The binder covered a patch of β-strands and adjoining loops on the ATP synthase epsilon chain of Blochmanniella floridana, a largely hydrophobic surface bordered by charged residues. All structures and binding effects described here were computed, and none was measured.

Target sequence: MIVNSCQLNVVSVEKSIFSGVIKKIYVMGVEGELGIFPGHSPLLTLIKPGLLKIFQVYNNEYLYLSGGILEVQPTVITILADVAIRAKDLDEKKVRDSKRLSEEKIKKMRHGDVDYIKISMEISKAIAQLRLIELTKK

Starting minibinder, 71 residues: GKAGGHYTPPEDFESIMKRILARFKKKGNKEQFKAFYEAAKSVMEDAGMSPDVIDDFLKMFDDVYDELDKN

Structure prediction before any mutation:
Amino acid sequence: MIVNSCQLNVVSVEKSIFSGVIKKIYVMGVEGELGIFPGHSPLLTLIKPGLLKIFQVYNNEYLYLSGGILEVQPTVITILADVAIRAKDLDEKKVRDSKRLSEEKIKKMRHGDVDYIKISMEISKAIAQLRLIELTKK
Amino acid sequence: GKAGGHYTPPEDFESIMKRILARFKKKGNKEQFKAFYEAAKSVMEDAGMSPDVIDDFLKMFDDVYDELDKN
Repeated sequence: MIVNSCQLNVVSVEKSIFSGVIKKIYVMGVEGELGIFPGHSPLLTLIKPGLLKIFQVYNNEYLYLSGGILEVQPTVITILADVAIRAKDLDEKKVRDSKRLSEEKIKKMRHGDVDYIKISMEISKAIAQLRLIELTKK
Repeated sequence: GKAGGHYTPPEDFESIMKRILARFKKKGNKEQFKAFYEAAKSVMEDAGMSPDVIDDFLKMFDDVYDELDKN
């Protein structure tokens, strides 16, 4: 049987959750971006911080995910994430300011510092969120 | 393989779950956590994880629930 769509459920700490029928998604996996299409074989894997791209018949949705767990069944996809943020809920100026401040902080830090890794992750988060905003704003 | 009907989670599964639970302790509420709890339990069951592994995770979930109940 050919499957043309499936259900996606995104559950997170934030109130912004997704539930809907999708044609495909792209999500950041351990080894890089994964494309998941309806009828995909069962899969349980981990999500790295990055973008979730959701393609629906009449609409595309984009979320930033801070990481999580991806479970795929042929007709249902479930994502368990601690943070899922829609582009609509991001303030570009705040994200750019946060990136700049973090970049200034990392210039003052030594390599191998625990704070260095934390700040580097904050910069990567901001870059992904700016990318998300660009994909959805004109 | 054929070692049984139960699936062992990937090595990093527990660490990621713990990170998510820690965020719920800091910023979550009971309503959102209940939805996560049910979804996570369903994921682990659908993946075929053993009852012992699922129970260990659910104990961690109960700890988070108790923490949210205080506030």

The binder's first helix ran across target L46, I69 and D82, and its second across target V11, L80 and E71. Each candidate was built from, and compared with, the best design so far, called the reference. Swaps were carried forward only when a candidate came out ahead.

## Candidate 1

Swapping I to F at position 20 left the design behind in the prediction. On the first helix, binder I20 had rested against target D82. The variant could not be placed reliably, so a poor fit of the larger ring was only a possible explanation.

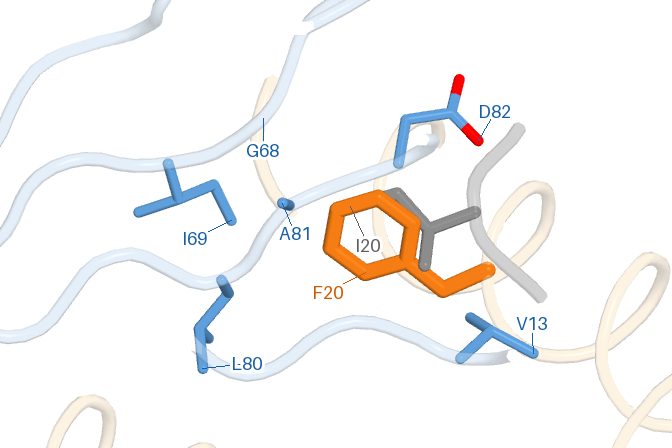
I to F at position 20 near target I69, L80 and D82, with the old side chain gray, the new one orange and target residues blue. Dashes in these pictures mark polar contacts in a single prediction; the text counts only contacts that most of the models share.

## Candidate 2

This candidate combined D to M at position 12, I to H at 16 and R to Y at 23, and came out behind. The original first-helix residues had touched target L46, G68 and I69 and formed a salt bridge with target D82. No dependable pose emerged; either the lost positive charge or a polar histidine on hydrophobic surface might have hurt.

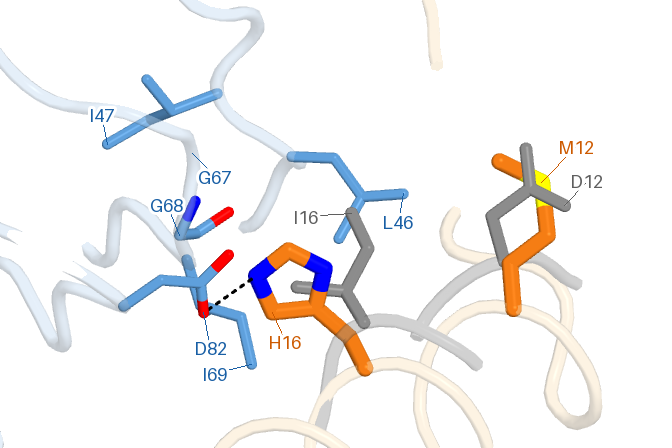
I to H at position 16 and D to M at 12, near target L46, G68 and I69.

## Candidate 3

With Y to L at position 7 and F to L at both 13 and 36, the design fell far behind. Binder Y7 had contacted target L44, binder F13 target L44 and I69, and binder F36 target V11 and L80. Leucines may have covered this surface less well, but the pose was uncertain and the effects inseparable.

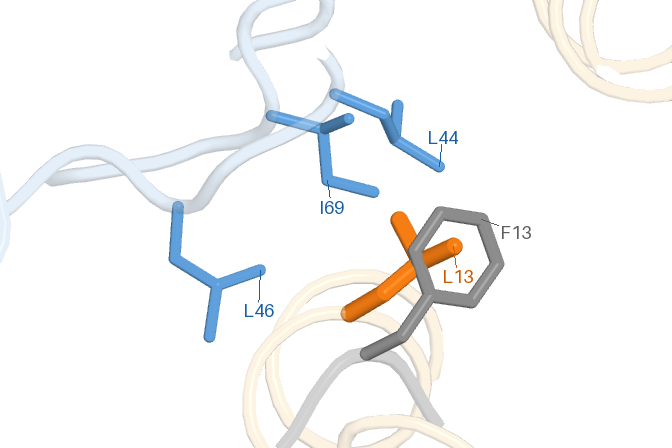
F to L at position 13, laid onto the earlier pose beside target L44, L46 and I69.

## Candidate 4

D to P at position 12 came out ahead in the prediction and became the reference. Both residues lay against target L46, and binder F24 gained contact with target S12. Proline plausibly suited a leucine neighbor better than charged aspartate did, and it is often tolerated near the start of a helix.

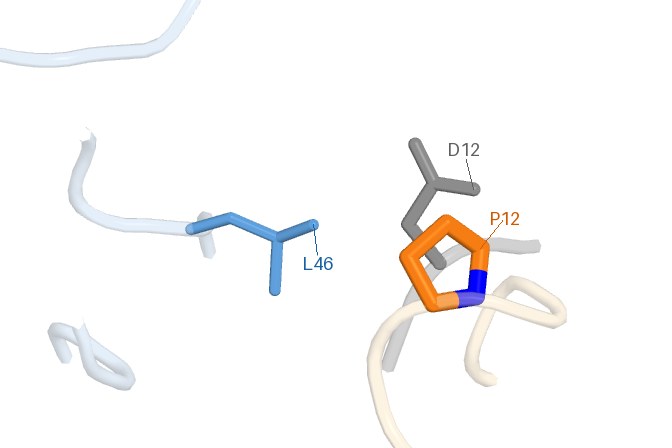
D to P at position 12 beside target L46.

## Candidate 5

The swap of Q to W at position 32 put the design far behind. From the second helix, glutamine had hydrogen-bonded to the backbone of target V13. Bulky tryptophan probably could not reproduce that bond, although no reliable pose was available to show it.

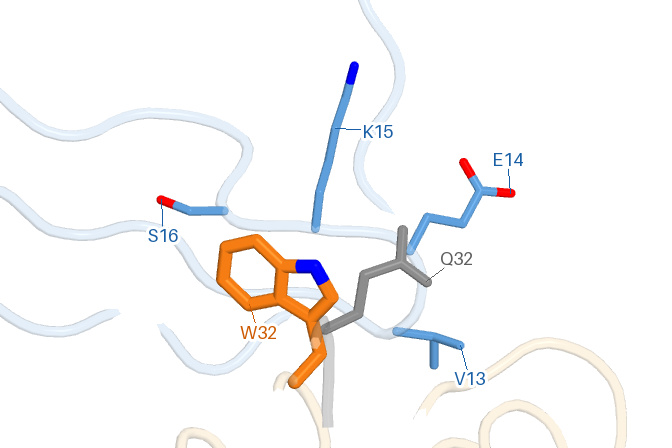
Q to W at position 32 near target V13, E14 and K15.

## Candidate 6

F to Y at position 24 finished behind the reference. This first-helix phenylalanine had leaned on target S12 and V13; tyrosine still leaned on the valine and hydrogen-bonded to the backbone of both. The new bonds may not have repaid the cost of removing water from the hydroxyl.

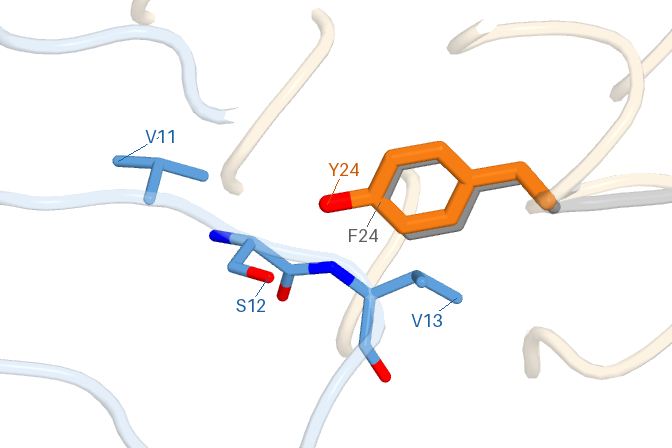
F to Y at position 24 beside target V11, S12 and V13.

## Candidate 7

Together, G to V at position 4 and D to N at 46 came out ahead, and both were kept. Loop position 4 made no lasting target contact in either form. On the second helix, binder D46 had placed a negative charge beside target E71, whereas asparagine hydrogen-bonded to it. Relief of repulsion was a plausible explanation, though neither swap was tested alone.

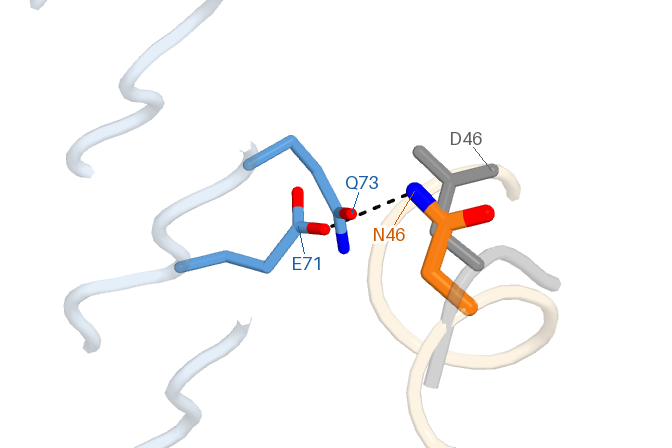
D to N at position 46 near target E71 and Q73.

## Candidate 8

The prediction put I to V at position 16, A to I at 35 and V to I at 43 ahead, making this the new reference. Binder V16 retained target G68 and I69 but let go of target L46. On the second helix, I35 settled against target V11, which alanine had only grazed, and binder I43 added target L44 to its contacts with target E71, T78 and L80. Fuller hydrophobic coverage may have helped, but no single swap could be credited.

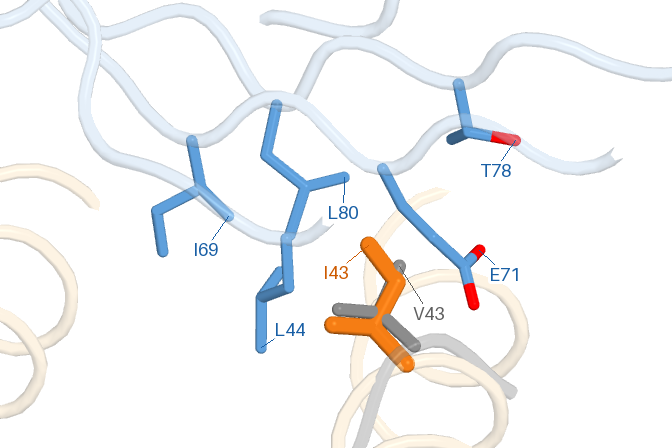
V to I at position 43 among target L44, E71, T78 and L80.

## Candidate 9

A candidate carrying K to E at position 2, G to K at 5 and I to F at 20 came out far behind. Neither loop position engaged the target. Binder F20 kept isoleucine's contacts with target L80, A81 and D82 and also reached target V13 and I69, but binder R23 lost its salt bridge to target D82. The ring may have crowded its neighbors.

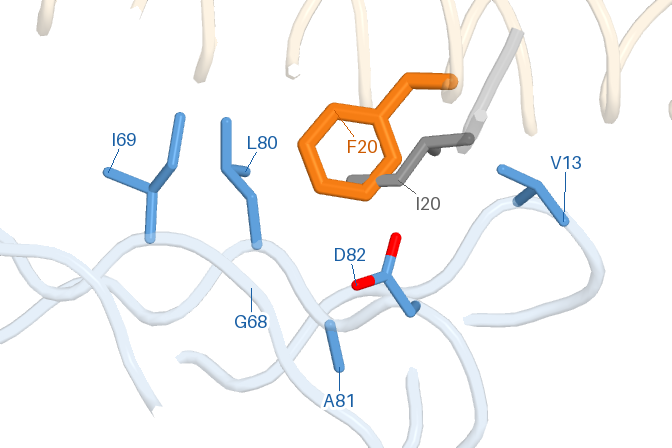
I to F at position 20 near target V13, I69 and D82.

## Candidate 10

Pairing G to K at position 5 with F to M at 36 left the design far behind. Binder position 5 still had no stable target contact. Methionine, on the second helix, retained target V11 and L80 and added target S12, while binder I20 lost target L80 and A81. A flexible chain may have supported this region less well than a ring.

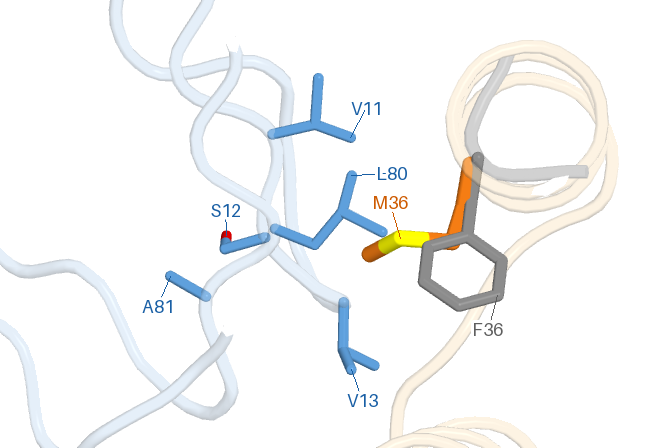
F to M at position 36 near target V11, S12 and L80.

## Candidate 11

K to E at position 2 with I to F at 20 ended far behind in the prediction. Binder position 2 stayed unengaged, while the phenylalanine again added target V13 and I69 and the bridge from binder R23 to target D82 again disappeared. The setback seen in candidate 9 therefore did not require the swap at position 5.

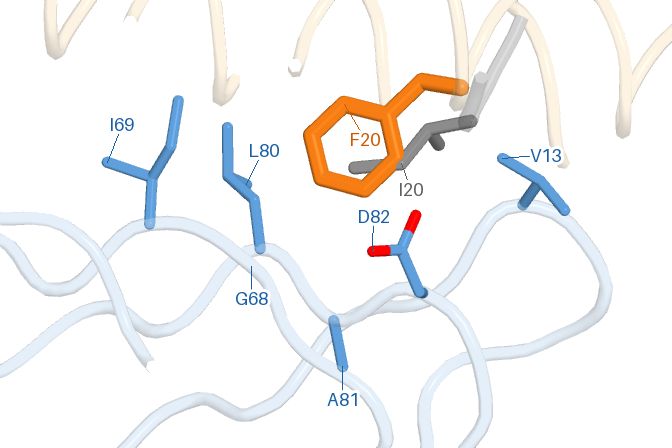
I to F at position 20 among target V13, I69, L80 and D82.

## Candidate 12

With G to K at position 5 and Y to L at 7, the design came out about level, and the reference stood. Neither loop position had held a steady contact in the reference. Lysine now only brushed target P42 and L43, and leucine target L44, suggesting that this segment contributed little.

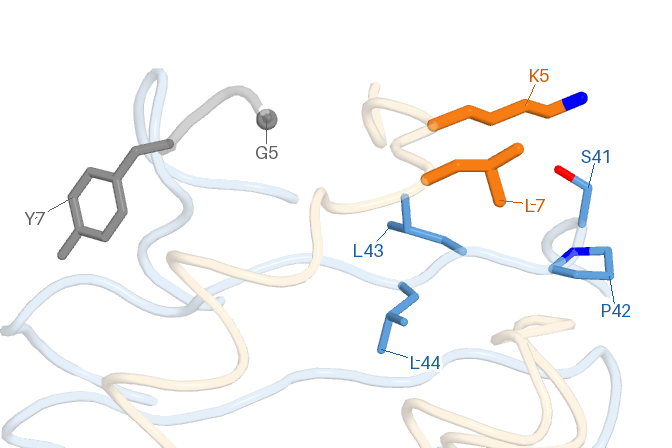
G to K at position 5 and Y to L at 7 near target P42, L43 and L44, with the old binder laid onto the new pose.

## Candidate 13

Swapping T to V at position 8 and I to F at 20 sent the design far behind. Loop position 8 had no persistent contact before or after. Phenylalanine added target I69, but binder V16, R19 and R23 lost contact with target G68, D82 and V83, respectively. The binder's R23 salt bridge survived, so disturbed packing along the first helix seemed a more general explanation than loss of that bond.

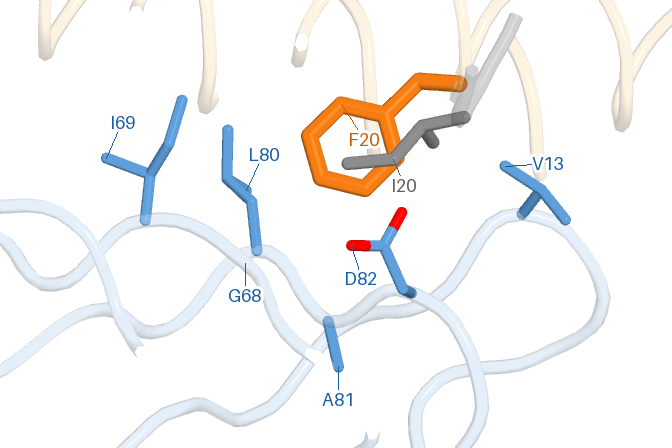
I to F at position 20 near target G68, I69 and D82.

## Candidate 14

On its own, F to M at position 36 came out far behind. Methionine again kept target V11 and L80 and reached target S12, while binder I43 lost target T78. This swap was enough to account for candidate 10, and suggested that the flat, rigid ring mattered more than touching additional residues.

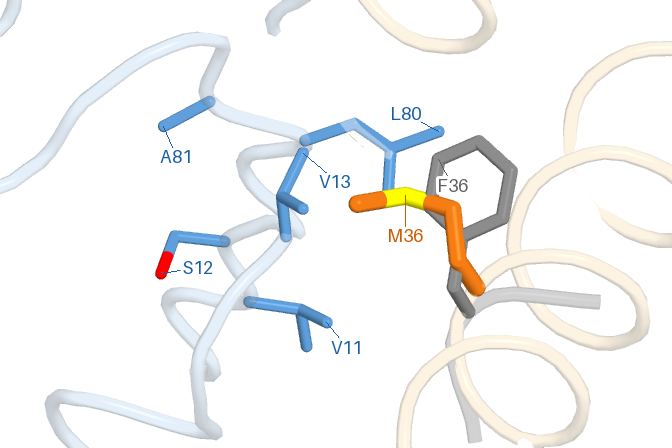
F to M at position 36 beside target V11, S12 and L80.

## Candidate 15

The combination of R to H at position 23, F to N at 24 and G to M at 28 landed far behind. All three original residues had lain at or near target V13, with the arginine bridging to target D82. The binder adopted a different pose: histidine hydrogen-bonded to target E71, asparagine met target L44, and the loop methionine skimmed that same leucine. The swaps had probably removed anchors for the earlier orientation.

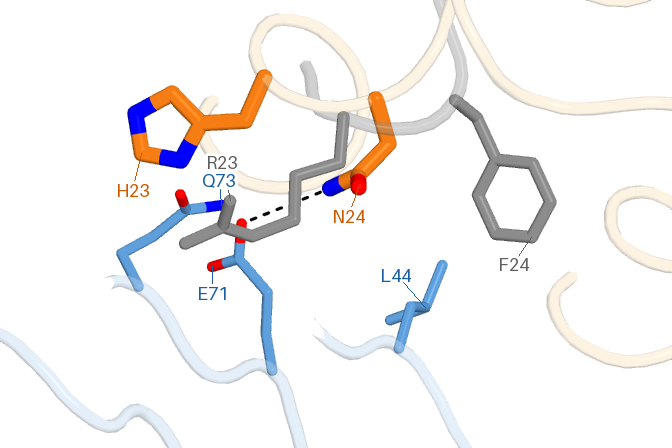
R to H at position 23 and F to N at 24 near target L44, E71 and Q73, with the old binder laid onto the new pose.

## Candidate 16

K to E at position 2 finished roughly even with the reference and was not kept. Neither loop residue held on to the target, though binder F13 gained contact with target L46. This pointed to the swap at position 20 as the likely cause of the result for candidate 11.

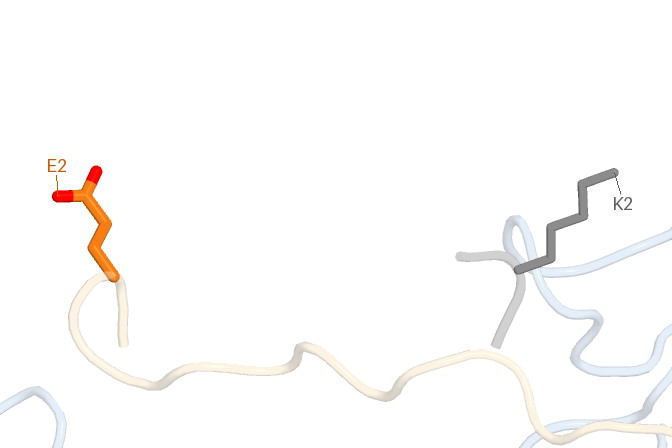
K to E at position 2, with the old binder laid onto the new pose and no target residue close enough to draw.

## Candidate 17

Y to L at position 7, I to F at 20 and F to M at 36 together came out far behind. Binder L7 newly reached target L44 and L46, binder F20 added target V13, and binder M36 retained target V11 and L80. However, binder V16 lost target G68, and binder R19 and R23 no longer packed against target D82. The added loop contacts apparently could not offset two swaps that had each fallen behind alone.

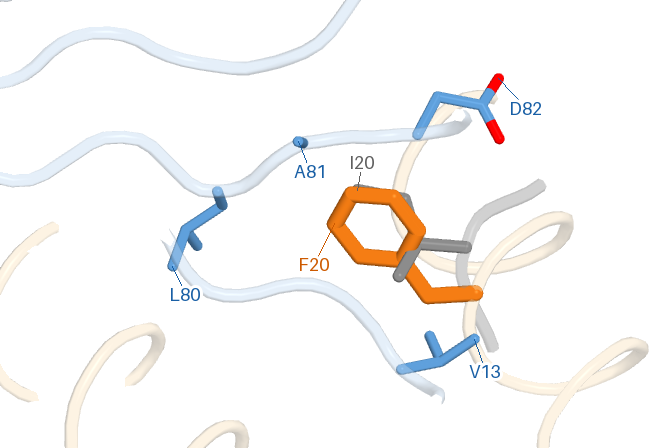
I to F at position 20 near target V13, L80, A81 and D82.

## The best design and what the predictions favored

Candidate 8 was the best overall, far ahead of the start in the prediction and with a confidently modelled interface. It carried G to V at position 4, D to P at 12, I to V at 16, A to I at 35, V to I at 43 and D to N at 46.

Final sequence: GKAVGHYTPPEPFESVMKRILARFKKKGNKEQFKIFYEAAKSIMENAGMSPDVIDDFLKMFDDVYDELDKN

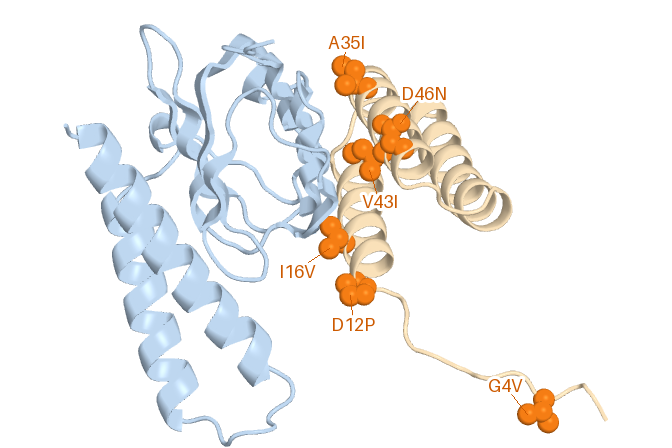
The final complex, with the target pale blue, the binder pale orange and side chains that differ from the start as orange spheres.

The predictions favored closely fitted hydrophobic side chains over the target's strands. On the binder's first helix, these were proline at 12 against target L46, phenylalanine at 13 and valine at 16 against target I69, and isoleucine at 20 against target L80 and A81. On the second, isoleucines at 35 and 43 and phenylalanine at 36 covered target V11, L44 and L80.

Around that core, they favored binder arginines at 19 and 23 for salt bridges to target D82, phenylalanine at 24 against target V13, glutamine at 32 for hydrogen bonds to the backbone of target S12 and E14, and neutral asparagine at 46 beside target E71. The swaps kept at 16, 35, 43 and 46 were supported only in combination.

The swaps to avoid were phenylalanine at 20, tyrosine at 24, tryptophan at 32 and methionine at 36, while changes confined to the binder's N-terminal loop made little difference. Extra contacts alone did not ensure better predicted binding, particularly when neighboring residues lost theirs.